# Reshaping an antibody interface against an SH3b domain-containing protein

The target was an SH3b domain-containing protein from Rhodobacterales, or possibly one domain of it: MNLFSQYLVLLGGLAVAALAPADAQAQAAEPWEAACIMRHLDPNGDGFLSIRSGPGSNHPEILRVRNGDSMPIDTRKCQGKWCFAESISKNGQRLNQTGWFHTGWCEMIP

The starting binder was an antibody Fv: VH: EVQLQQSGAELVRPGALVKLSCKASGFTINQPKLHWVKQRPEQGLELIGWIDDEDGKAIYDPKFQDKASITADTSSNTAYLQLSSLTSEDTAVYYCARRKPPRSYYWGQGTTLTVSS VL: DIKMTQSPSSMSASLGESVTITCKASRDINFKLSWYQQKPWKSPKTLIYYIFFDTDGVPSRFSGSGSGQDYSLTISSLESDDTATYYCLQYWGHLWTFGSGTKLELK

Structure prediction before any mutation:
């Protein structure tokens, strides 16, 4: 029978000045940084994913990536399922090539 | 290609004040943050702080809040690190660093500061 | 205030061996970790960012792994040019924190 623990209505309406400091330093500095690792391409199907000049299958293909290739992503530069790669790692080699790709076949690394 | 050229070595007495510089050439406009890093002899690397040279606001590691002042002059593409009330613990190499896209950094060559009586 | 615990502080190894250096963060840093190499009298050089993306000119024998709080750098097939001090860096927060470093010497 502990009635007081159920009825501690402290400071109704008064702001308890919870001067919990803003947690700006406890937040991620770049929460948009992510990555795609190609893992789910069907080797019996196309076996590749196109990197394109724009966001959509109607844009020209620049190059192709396959399972094991990877792209760093800025999630602020995505349009729907299409994201922009500022770099591409292909066959273990980092390229300075940029382009757009569909993320549907990625293993996404947050 | 971006290069970060730092000012020359300094030999100063305890209690003095020093201002180190880091000048960028080939700088790209979309990489505004410049970091200052300290490395004491036989010790590791530690962040002093960084400045966003677009808005001139600096953020400091708490250990350096009362020691360091970081500023930038955008007209000369130069950032500055001012250190006050120098002691022997301020004897170190000081580096500046700026983002190299996508996620790497350009580093200056370092400036050696020696605080000796 | 994110602390990075790096180990070992130093190591010796022979040419052709593999070595592993570890870093433990005091909180989940969600892969936001880089590895640096520093040779005497030189500025630090980024080897790997985001735990597994190498930078220009870094040999493929350098690889990163880990998640959450626990991360590793593996250097396979050691060469004499690998003599250096290695640091991890967390960049999850607005303030960088480095590991204390691992000095690697080849026998």
């Amino acid at each position: 029978m502990n009635l007081f623990s159920q009825y501690l209505v402290l400071l109704g309406g008064l702001a308890v000045a919870a001067l919990a400091p803003a947690d700006a330093q406890a937040q991620a500095a770049e929460p948009w940084e992510a990555a795609c690792i190609m893992r789910h391409l069907d080797p019996n199907g196309d076996g590749f994913l196109s990197i394109r000049s724009g966001p959509g299958s109607n844009h020209p293909e620049i190059l192709r990536v396959r399972n094991g290739d990877s792209m760093p992503i800025d999630t602020r530069k995505c349009q729907g399922k299409w994201c922009f790669a500022e770099s591409i790692s292909k066959n273990g080699q980092r390229l300075n090539q940029t382009g757009w790709f569909h993320t549907g076949w990625c293993e996404m690394i947050p | 290609e971006v290069q970060l050229q730092q000012s020359g070595a300094e030999l100063v007495r305890p209690g003095a004040l020093v201002k180190l510089s880091c000048k960028a050439s080939g700088f790209t406009i979309n990489q505004p943050k410049l970091h200052w890093v300290k490395q004491r002899p036989e010790q590791g690397l530690e962040l002093i702080g960084w400045i966003d040279d677009e808005d001139g606001k600096a953020i400091y590691d708490p250990k350096f809040q009362d020691k360091a002042s970081i500023t930038a002059d955008t007209s000369s593409n130069t950032a500055y690190l001012q250190l006050s009330s120098l002691t022997s613990e301020d004897t170190a190499v000081y580096y500046c660093a700026r983002r190299k896209p996508p996620r790497s950094y350009y580093w200056g060559q370092g400036t050696t500061l020696t605080v000796s009586s | 205030d994110i602390k990075m615990t790096q180990s070992p502080s130093s190591m010796s190894a022979s040419l052709g061996e593999s070595v592993t250096i570890t870093c433990k963060a005091s909180r989940d840093i969600n892969f936001k970790l880089s590895w640096y190499q520093q040779k005497p009298w030189k500025s630090p050089k980024t080897l790997i960012y985001y735990i597994f993306f190498d930078t220009d000119g870094v040999p493929s024998r350098f690889s990163g792994s880990g998640s959450g709080q626990d991360y590793s750098l593996t250097i396979s097939s050691l060469e004499s040019d690998d003599t250096a001090t290695y640091y991890c860096l967390q960049y999850w927060g607005h303030l960088w924190t480095f590991g204390s470093g691992t000095k690697l010497e080849l026998k």

All structures were computed rather than measured, and each outcome reflects how a prediction model scored that variant's interface. Numbering runs sequentially along each chain. Antibody residues are marked heavy or light, and the rest belong to the target.

The site centered on the target's Ala26 to Ile37 stretch, where acidic Glu30 and Glu33 lay among largely nonpolar neighbors. It extended to strand residues Ser70, Pro72 and Arg94, and to Ile109 and Pro110 at the C-terminus. The starting Fv was the first baseline, and any design superior to the baseline replaced it.

## 1. Light Y91R/W92Y

Light Y91R/W92Y was far inferior by the score. In CDR-L3, light Tyr91 had hydrogen-bonded to Glu33, while light Trp92 lay across Ala26, Gln27 and Ala28. The variant could not be placed reliably, so the attraction expected between arginine and glutamate apparently did not make up for altering both rings.

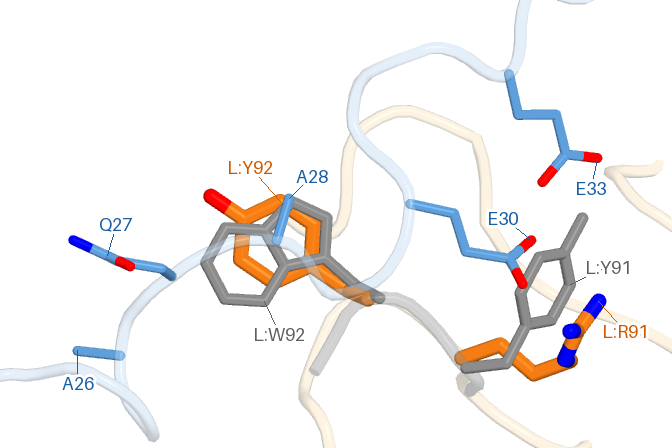
Light Y91R/W92Y overlaid on the baseline pose, with old side chains gray, new ones orange, and target Ala26, Gln27, Ala28, Glu30 and Glu33 blue. Each close-up shows one of several predicted models, with close polar atoms joined by dashes; a bond that most other predictions lack is treated as absent in the text.

## 2. Heavy R103K / light Y50E

With heavy R103K / light Y50E, the design scored as far inferior. Heavy Arg103 in CDR-H3 had formed a salt bridge with Glu33, and light Tyr50 in CDR-L2 had covered Glu33, Ala34, Ala35 and Ile109. No dependable pose emerged. Lysine preserved the positive charge, whereas the new glutamate may have repelled Glu33.

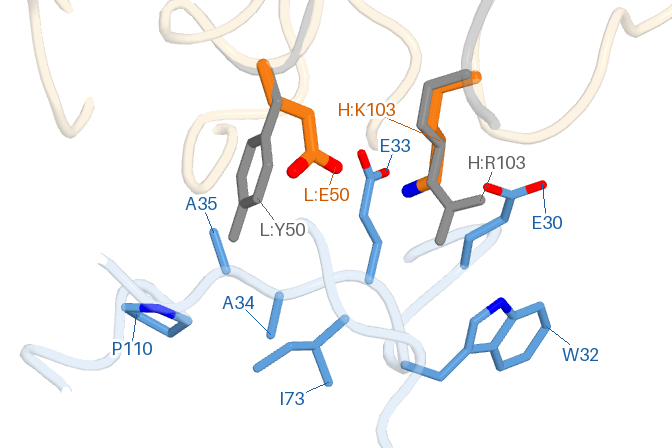
Heavy R103K / light Y50E overlaid on the baseline pose near target Glu33, Ala34 and Ala35.

## 3. Heavy R103P / light N30S

Heavy R103P / light N30S proved inferior. Proline gave up the salt bridge to Glu33, and light Tyr91 lost its hydrogen bond there, although heavy Arg99 gained a bridge to that glutamate. Light position 30 only grazed Pro110 with either side chain, making the disturbance around Glu33 the likelier cause.

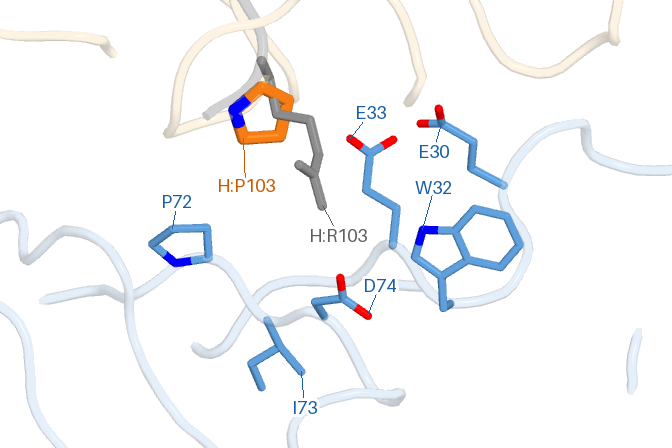
Heavy R103P with target Trp32, Glu33 and Pro72.

## 4. Light D56Y/W92Y

The score rated light D56Y/W92Y far inferior. The changes removed the charge that paired light Asp56 with Arg94 and shrank the ring lying over Ala26 to Ala28. Either could have mattered, and the complex was too uncertain to reveal replacement contacts.

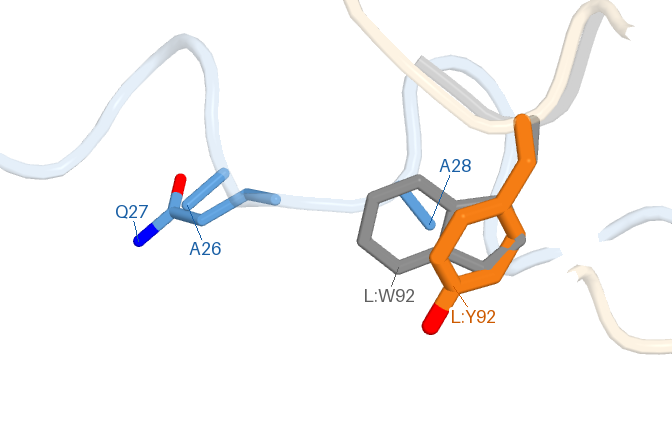
Light W92Y overlaid on the baseline pose beside target Ala26, Gln27 and Ala28.

## 5. Light N30L/Y50N

Light N30L/Y50N came out far inferior, without a trustworthy pose. Light Asn30 had merely brushed Pro110, but light Tyr50 had combined broad packing with hydrogen bonds to the backbone of Ile109 and Pro110. Asparagine was probably too short and polar to fill either role.

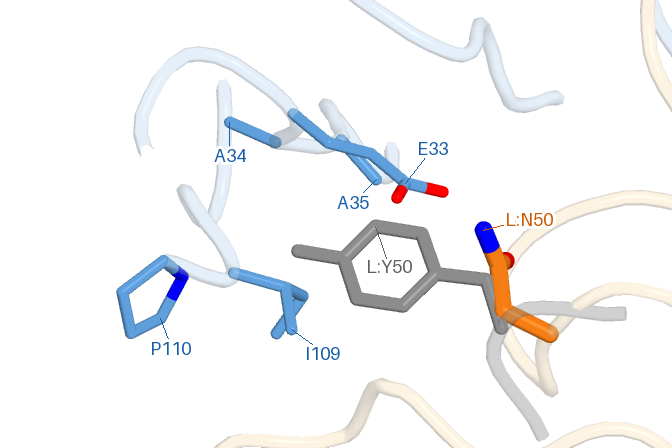
Light Y50N overlaid on the baseline pose among target Glu33 to Ala35, Ile109 and Pro110.

## 6. Heavy P102V / light D54L

Heavy P102V / light D54L was superior by the score and became the baseline. Heavy Pro102 in CDR-H3 had hardly reached the target, whereas the branched valine nestled against Pro72, Ile73, Asp74 and Glu86.

In CDR-L2, light Leu54 turned a marginal contact with Arg94 into a backbone hydrogen bond. Nearby, light Phe53 gained packing against Ser89 and light Asp56 a hydrogen bond to Asn96. Both loops seemed better seated, so neither change could take sole credit.

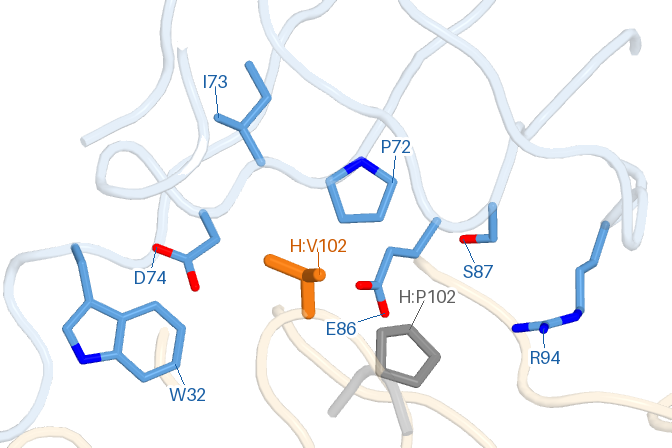
Heavy P102V with target Pro72, Ile73, Asp74 and Glu86.

## 7. Light Y50F/Y91N

Light Y50F/Y91N was far inferior to the new baseline and left the pose unresolved. Phenylalanine lacked the hydroxyl suited to bonding the target's C-terminal backbone, while asparagine removed the ring that had rested against Glu33. The pairing could not separate these losses.

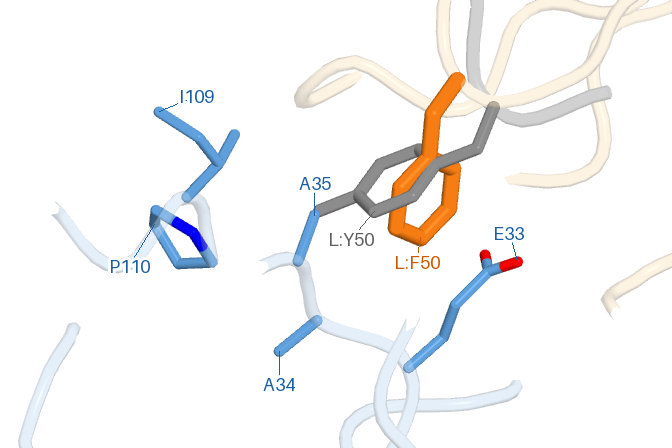
Light Y50F overlaid on the baseline pose near target Glu33, Ile109 and Pro110.

## 8. Light K32I/F53L

Light K32I/F53L yielded a far inferior design with no reliable placement. Light Lys32 in CDR-L1 had held Glu33 through a salt bridge and a bond to its backbone, neither possible for an isoleucine side chain. Light Phe53 had spread over Ala35, Ser70, Met71, Pro72 and Ser89, a surface that leucine may have covered less well.

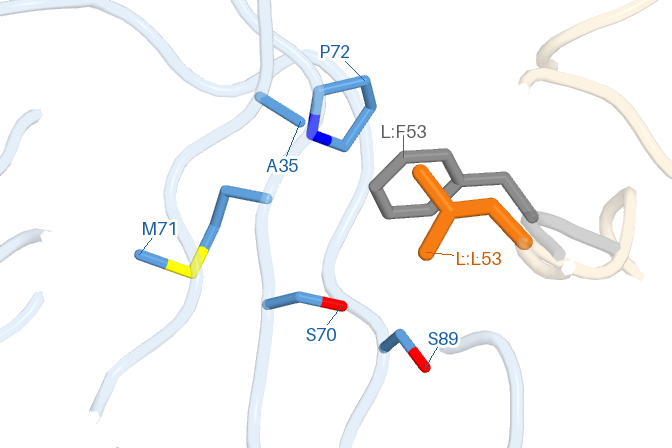
Light F53L overlaid on the baseline pose against target Ala35, Ser70 to Pro72, and Ser89.

## 9. Heavy R103H / light Y91S

For heavy R103H / light Y91S, the result was far inferior. Heavy Arg103 had by now paired with Glu86, a bridge that the shorter, mostly neutral histidine would struggle to keep. Serine likewise lacked the reach of light Tyr91 toward Glu33. With the pose uncertain, both explanations remained inferences.

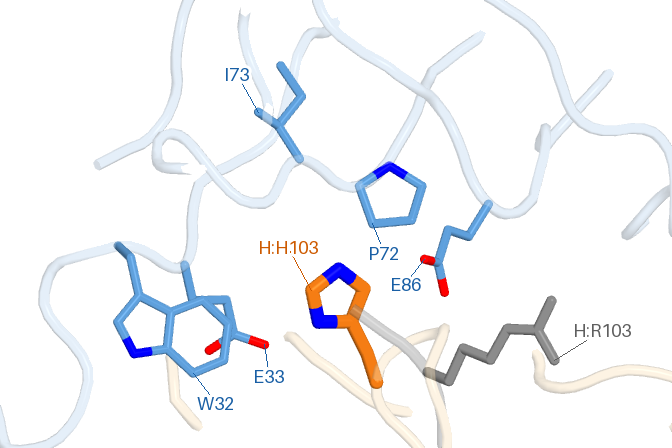
Heavy R103H overlaid on the baseline pose near target Trp32, Glu33 and Glu86.

## 10. Heavy N30D/R99K

Heavy N30D/R99K scored as superior, and both changes were carried forward. Heavy Arg99 had bridged Glu30 and Glu33; in this model lysine kept the Glu30 bridge, and heavy Tyr105 gained a hydrogen bond to Glu30. The slimmer cation may have let CDR-H3 settle around that glutamate.

In CDR-H1, heavy Asn30 had made no steady contact, and aspartate brought a like charge near Glu86. Heavy Val102 also lost its packing on Glu86, so the contacts explained the gain only partly.

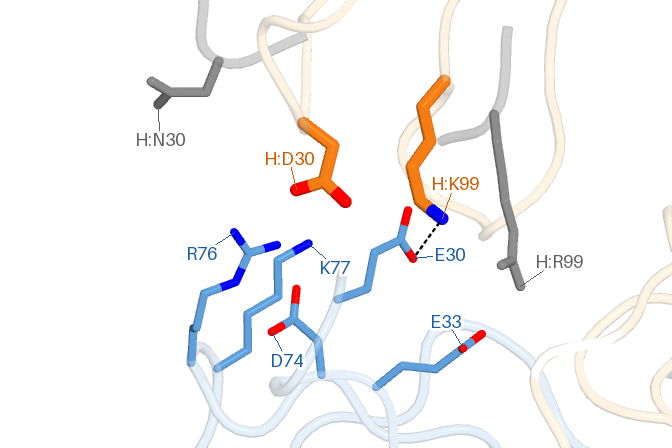
Heavy N30D/R99K with target Glu30, Glu33, Asp74, Arg76 and Lys77.

## 11. Light K32R/W96K

Light K32R/W96K was inferior by the score. Light Arg32 retained the lysine's polar contacts and added a bond to the Pro110 backbone, but no longer packed against Glu33. Heavy Tyr105 also lost its bond to Glu30. Light position 96 made no lasting target contact in either form, though replacing its tryptophan may have unsettled the antibody's own packing.

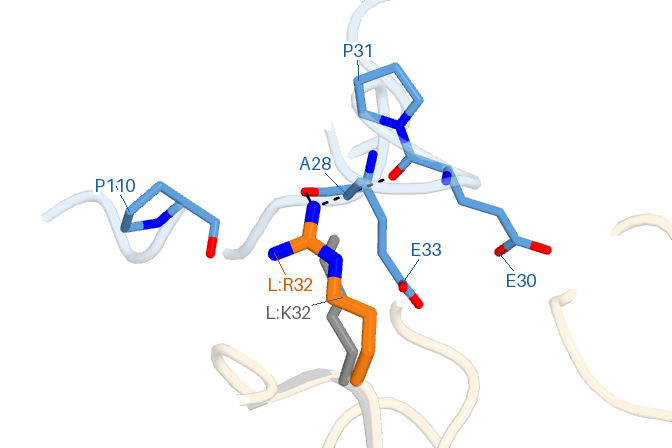
Light K32R with target Glu30, Glu33 and Pro110.

## 12. Heavy Q31Y / light H94Q

Heavy Q31Y / light H94Q scored about level with the baseline and was not kept. Heavy Tyr31 pressed against Glu30 and Trp32, which glutamine had only skimmed, while light Gln94 loosened the histidine's contact with Ala29. Heavy Lys99 and heavy Val102 also gained packing, yet the extra contact brought no clear predicted benefit.

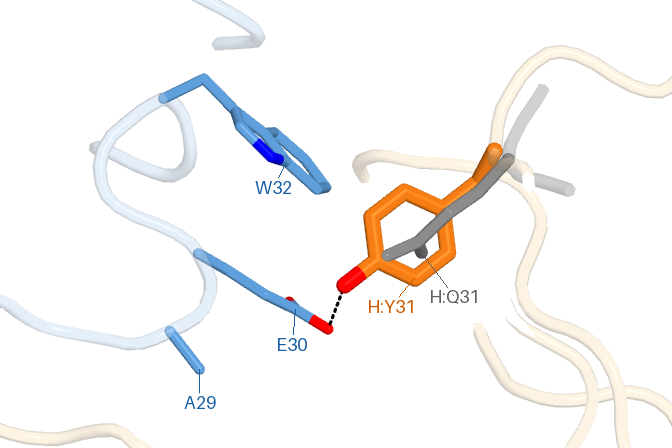
Heavy Q31Y with target Ala29, Glu30 and Trp32.

## 13. Light F31M/F53L

Light F31M/F53L ranked as far inferior, and its position on the target was uncertain. Light Phe31 had leaned on Ile109, and light Phe53 on the patch around Pro72. Both replacements were still hydrophobic, suggesting that a flat ring mattered at one or both positions.

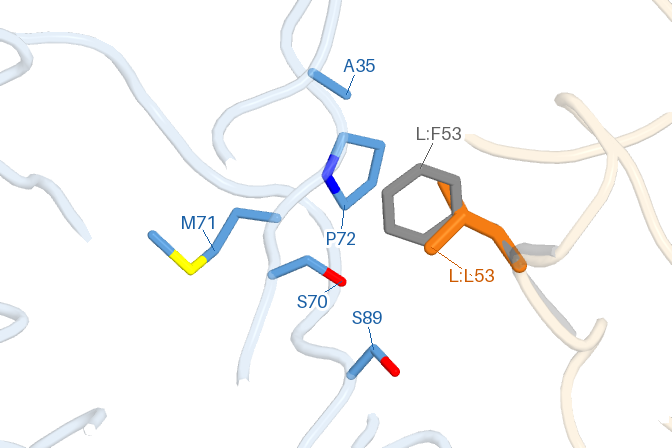
Light F53L overlaid on the baseline pose beside target Ala35, Met71 and Pro72.

## 14. Light F53I/Y91Q

The design carrying light F53I/Y91Q was far inferior. It lost the rings facing the Pro72 patch and Glu33, and gave no convincing pose. Isoleucine's hydrophobicity and glutamine's hydrogen-bonding ability seemingly could not replace that pair of aromatic shapes.

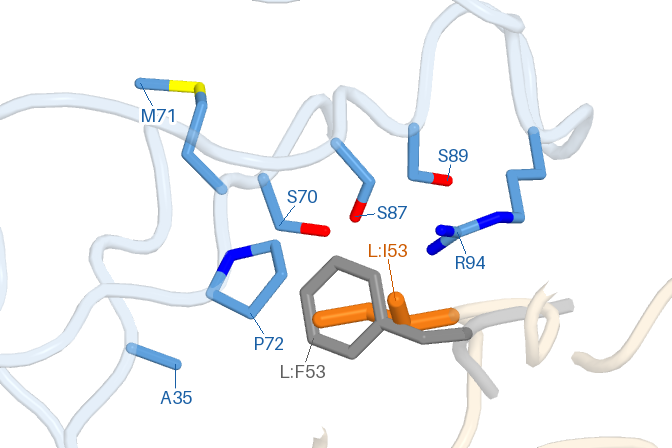
Light F53I with target Ala35, Ser70 to Pro72, and Ser89.

## 15. Heavy K33M / light L54D

Heavy K33M / light L54D turned out inferior. Heavy position 33 stayed peripheral, grazing Glu30 instead of Ala29. With aspartate restored at light position 54, the backbone bond to Arg94 disappeared, as did the contacts of light Phe53 with Ser89 and light Asp56 with Asn96. This mirrored design 6 and suggested that leucine helped seat CDR-L2, although light Lys32 also lost its bond to the Glu30 backbone.

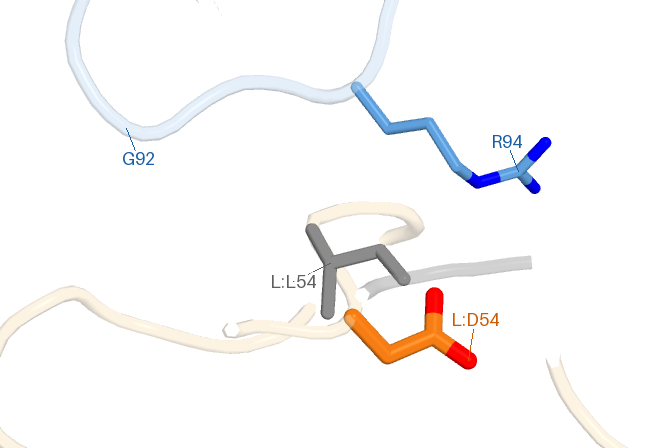
Light L54D with target Gly92 and Arg94.

## 16. Light I51S/H94Q

Light I51S/H94Q was superior, and both changes entered the baseline. Light position 51 had no steady target contact before or after, and light Gln94 only brushed Ala29, where histidine had packed. These contacts did not explain the gain. An indirect effect of serine on CDR-L2 was possible but was never isolated.

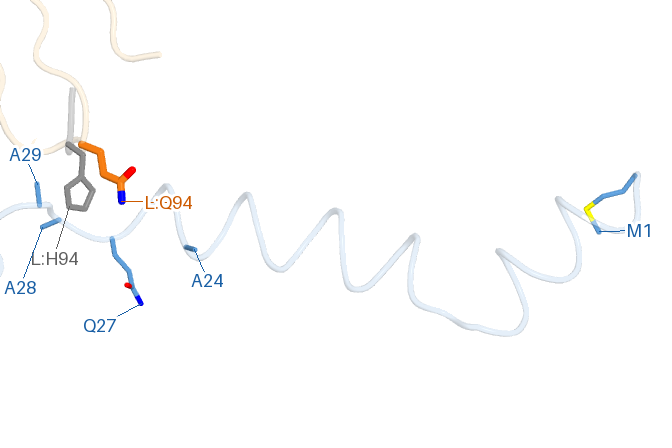
Light H94Q with target Gln27, Ala28 and Ala29.

## 17. Heavy Y105N / light Y50R

By the score, heavy Y105N / light Y50R was far inferior. Heavy Tyr105 had hydrogen-bonded to Glu30, probably beyond asparagine's reach. Arginine in place of light Tyr50 might have attracted Glu33, but seemed ill suited to nonpolar Ala34, Ala35 and Ile109. No firm pose was available to check either idea.

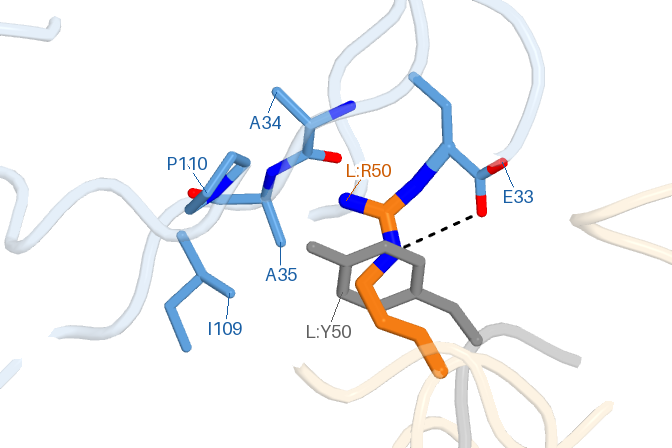
Light Y50R with target Glu33 to Ala35, Ile109 and Pro110.

## 18. Light Y50L/F52Y

Light Y50L/F52Y was roughly equal to the baseline, which stayed in place. Light Leu50 kept packing against Glu33 and Ala34 but lost the tyrosine's other contacts, including its backbone bonds. Light Tyr52 retained contact with Ile37 and also reached Ile109, perhaps compensating. Tyrosine at light position 50 was therefore replaceable in this setting.

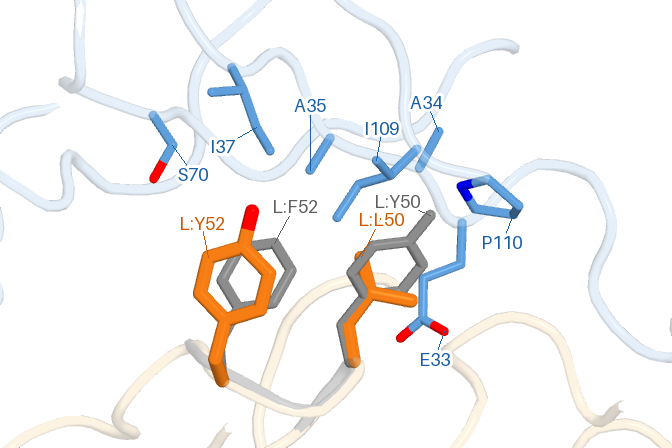
Light Y50L/F52Y with target Glu33, Ala34, Ile37 and Ile109.

## The resulting Fv

Design 16 was the best overall, far superior to the start by the score, with a confidently predicted interface. It carried heavy N30D/R99K/P102V and light I51S/D54L/H94Q.

Final sequence: VH: EVQLQQSGAELVRPGALVKLSCKASGFTIDQPKLHWVKQRPEQGLELIGWIDDEDGKAIYDPKFQDKASITADTSSNTAYLQLSSLTSEDTAVYYCARKKPVRSYYWGQGTTLTVSS VL: DIKMTQSPSSMSASLGESVTITCKASRDINFKLSWYQQKPWKSPKTLIYYSFFLTDGVPSRFSGSGSGQDYSLTISSLESDDTATYYCLQYWGQLWTFGSGTKLELK

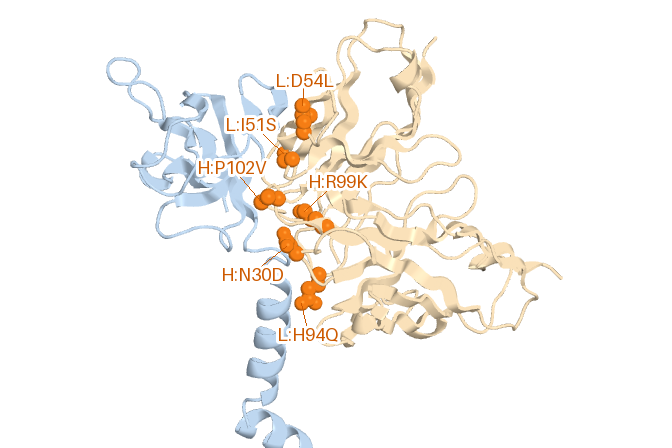
The whole final complex, with the target pale blue, the antibody pale orange, and side chains differing from the start as orange spheres.

## What the target wanted from a binder

The predictions favored cations and hydrogen-bond donors around the target's glutamates. Heavy Lys99 and light Lys32 engaged Glu30 and Glu33, supported by heavy Tyr105 and light Tyr91, while heavy Arg103 paired with Glu86.

They also favored broad rings over the neighboring surfaces: light Trp92 on Ala26 to Ala28, light Phe53 around Pro72, and light Phe31 on Ile109. Light position 50 suited tyrosine, or leucine alongside light Tyr52. Nonpolar heavy Val102 near Asp74 and light Leu54 beside Arg94 rounded out the interface.

The predictions argued against charged or small polar residues at light position 50, and against replacing light Lys32, light Phe53, light Tyr91, light Trp92 or heavy Arg103, even with similar side chains. Because every change was tested with a partner, these preferences for single positions remained inferences.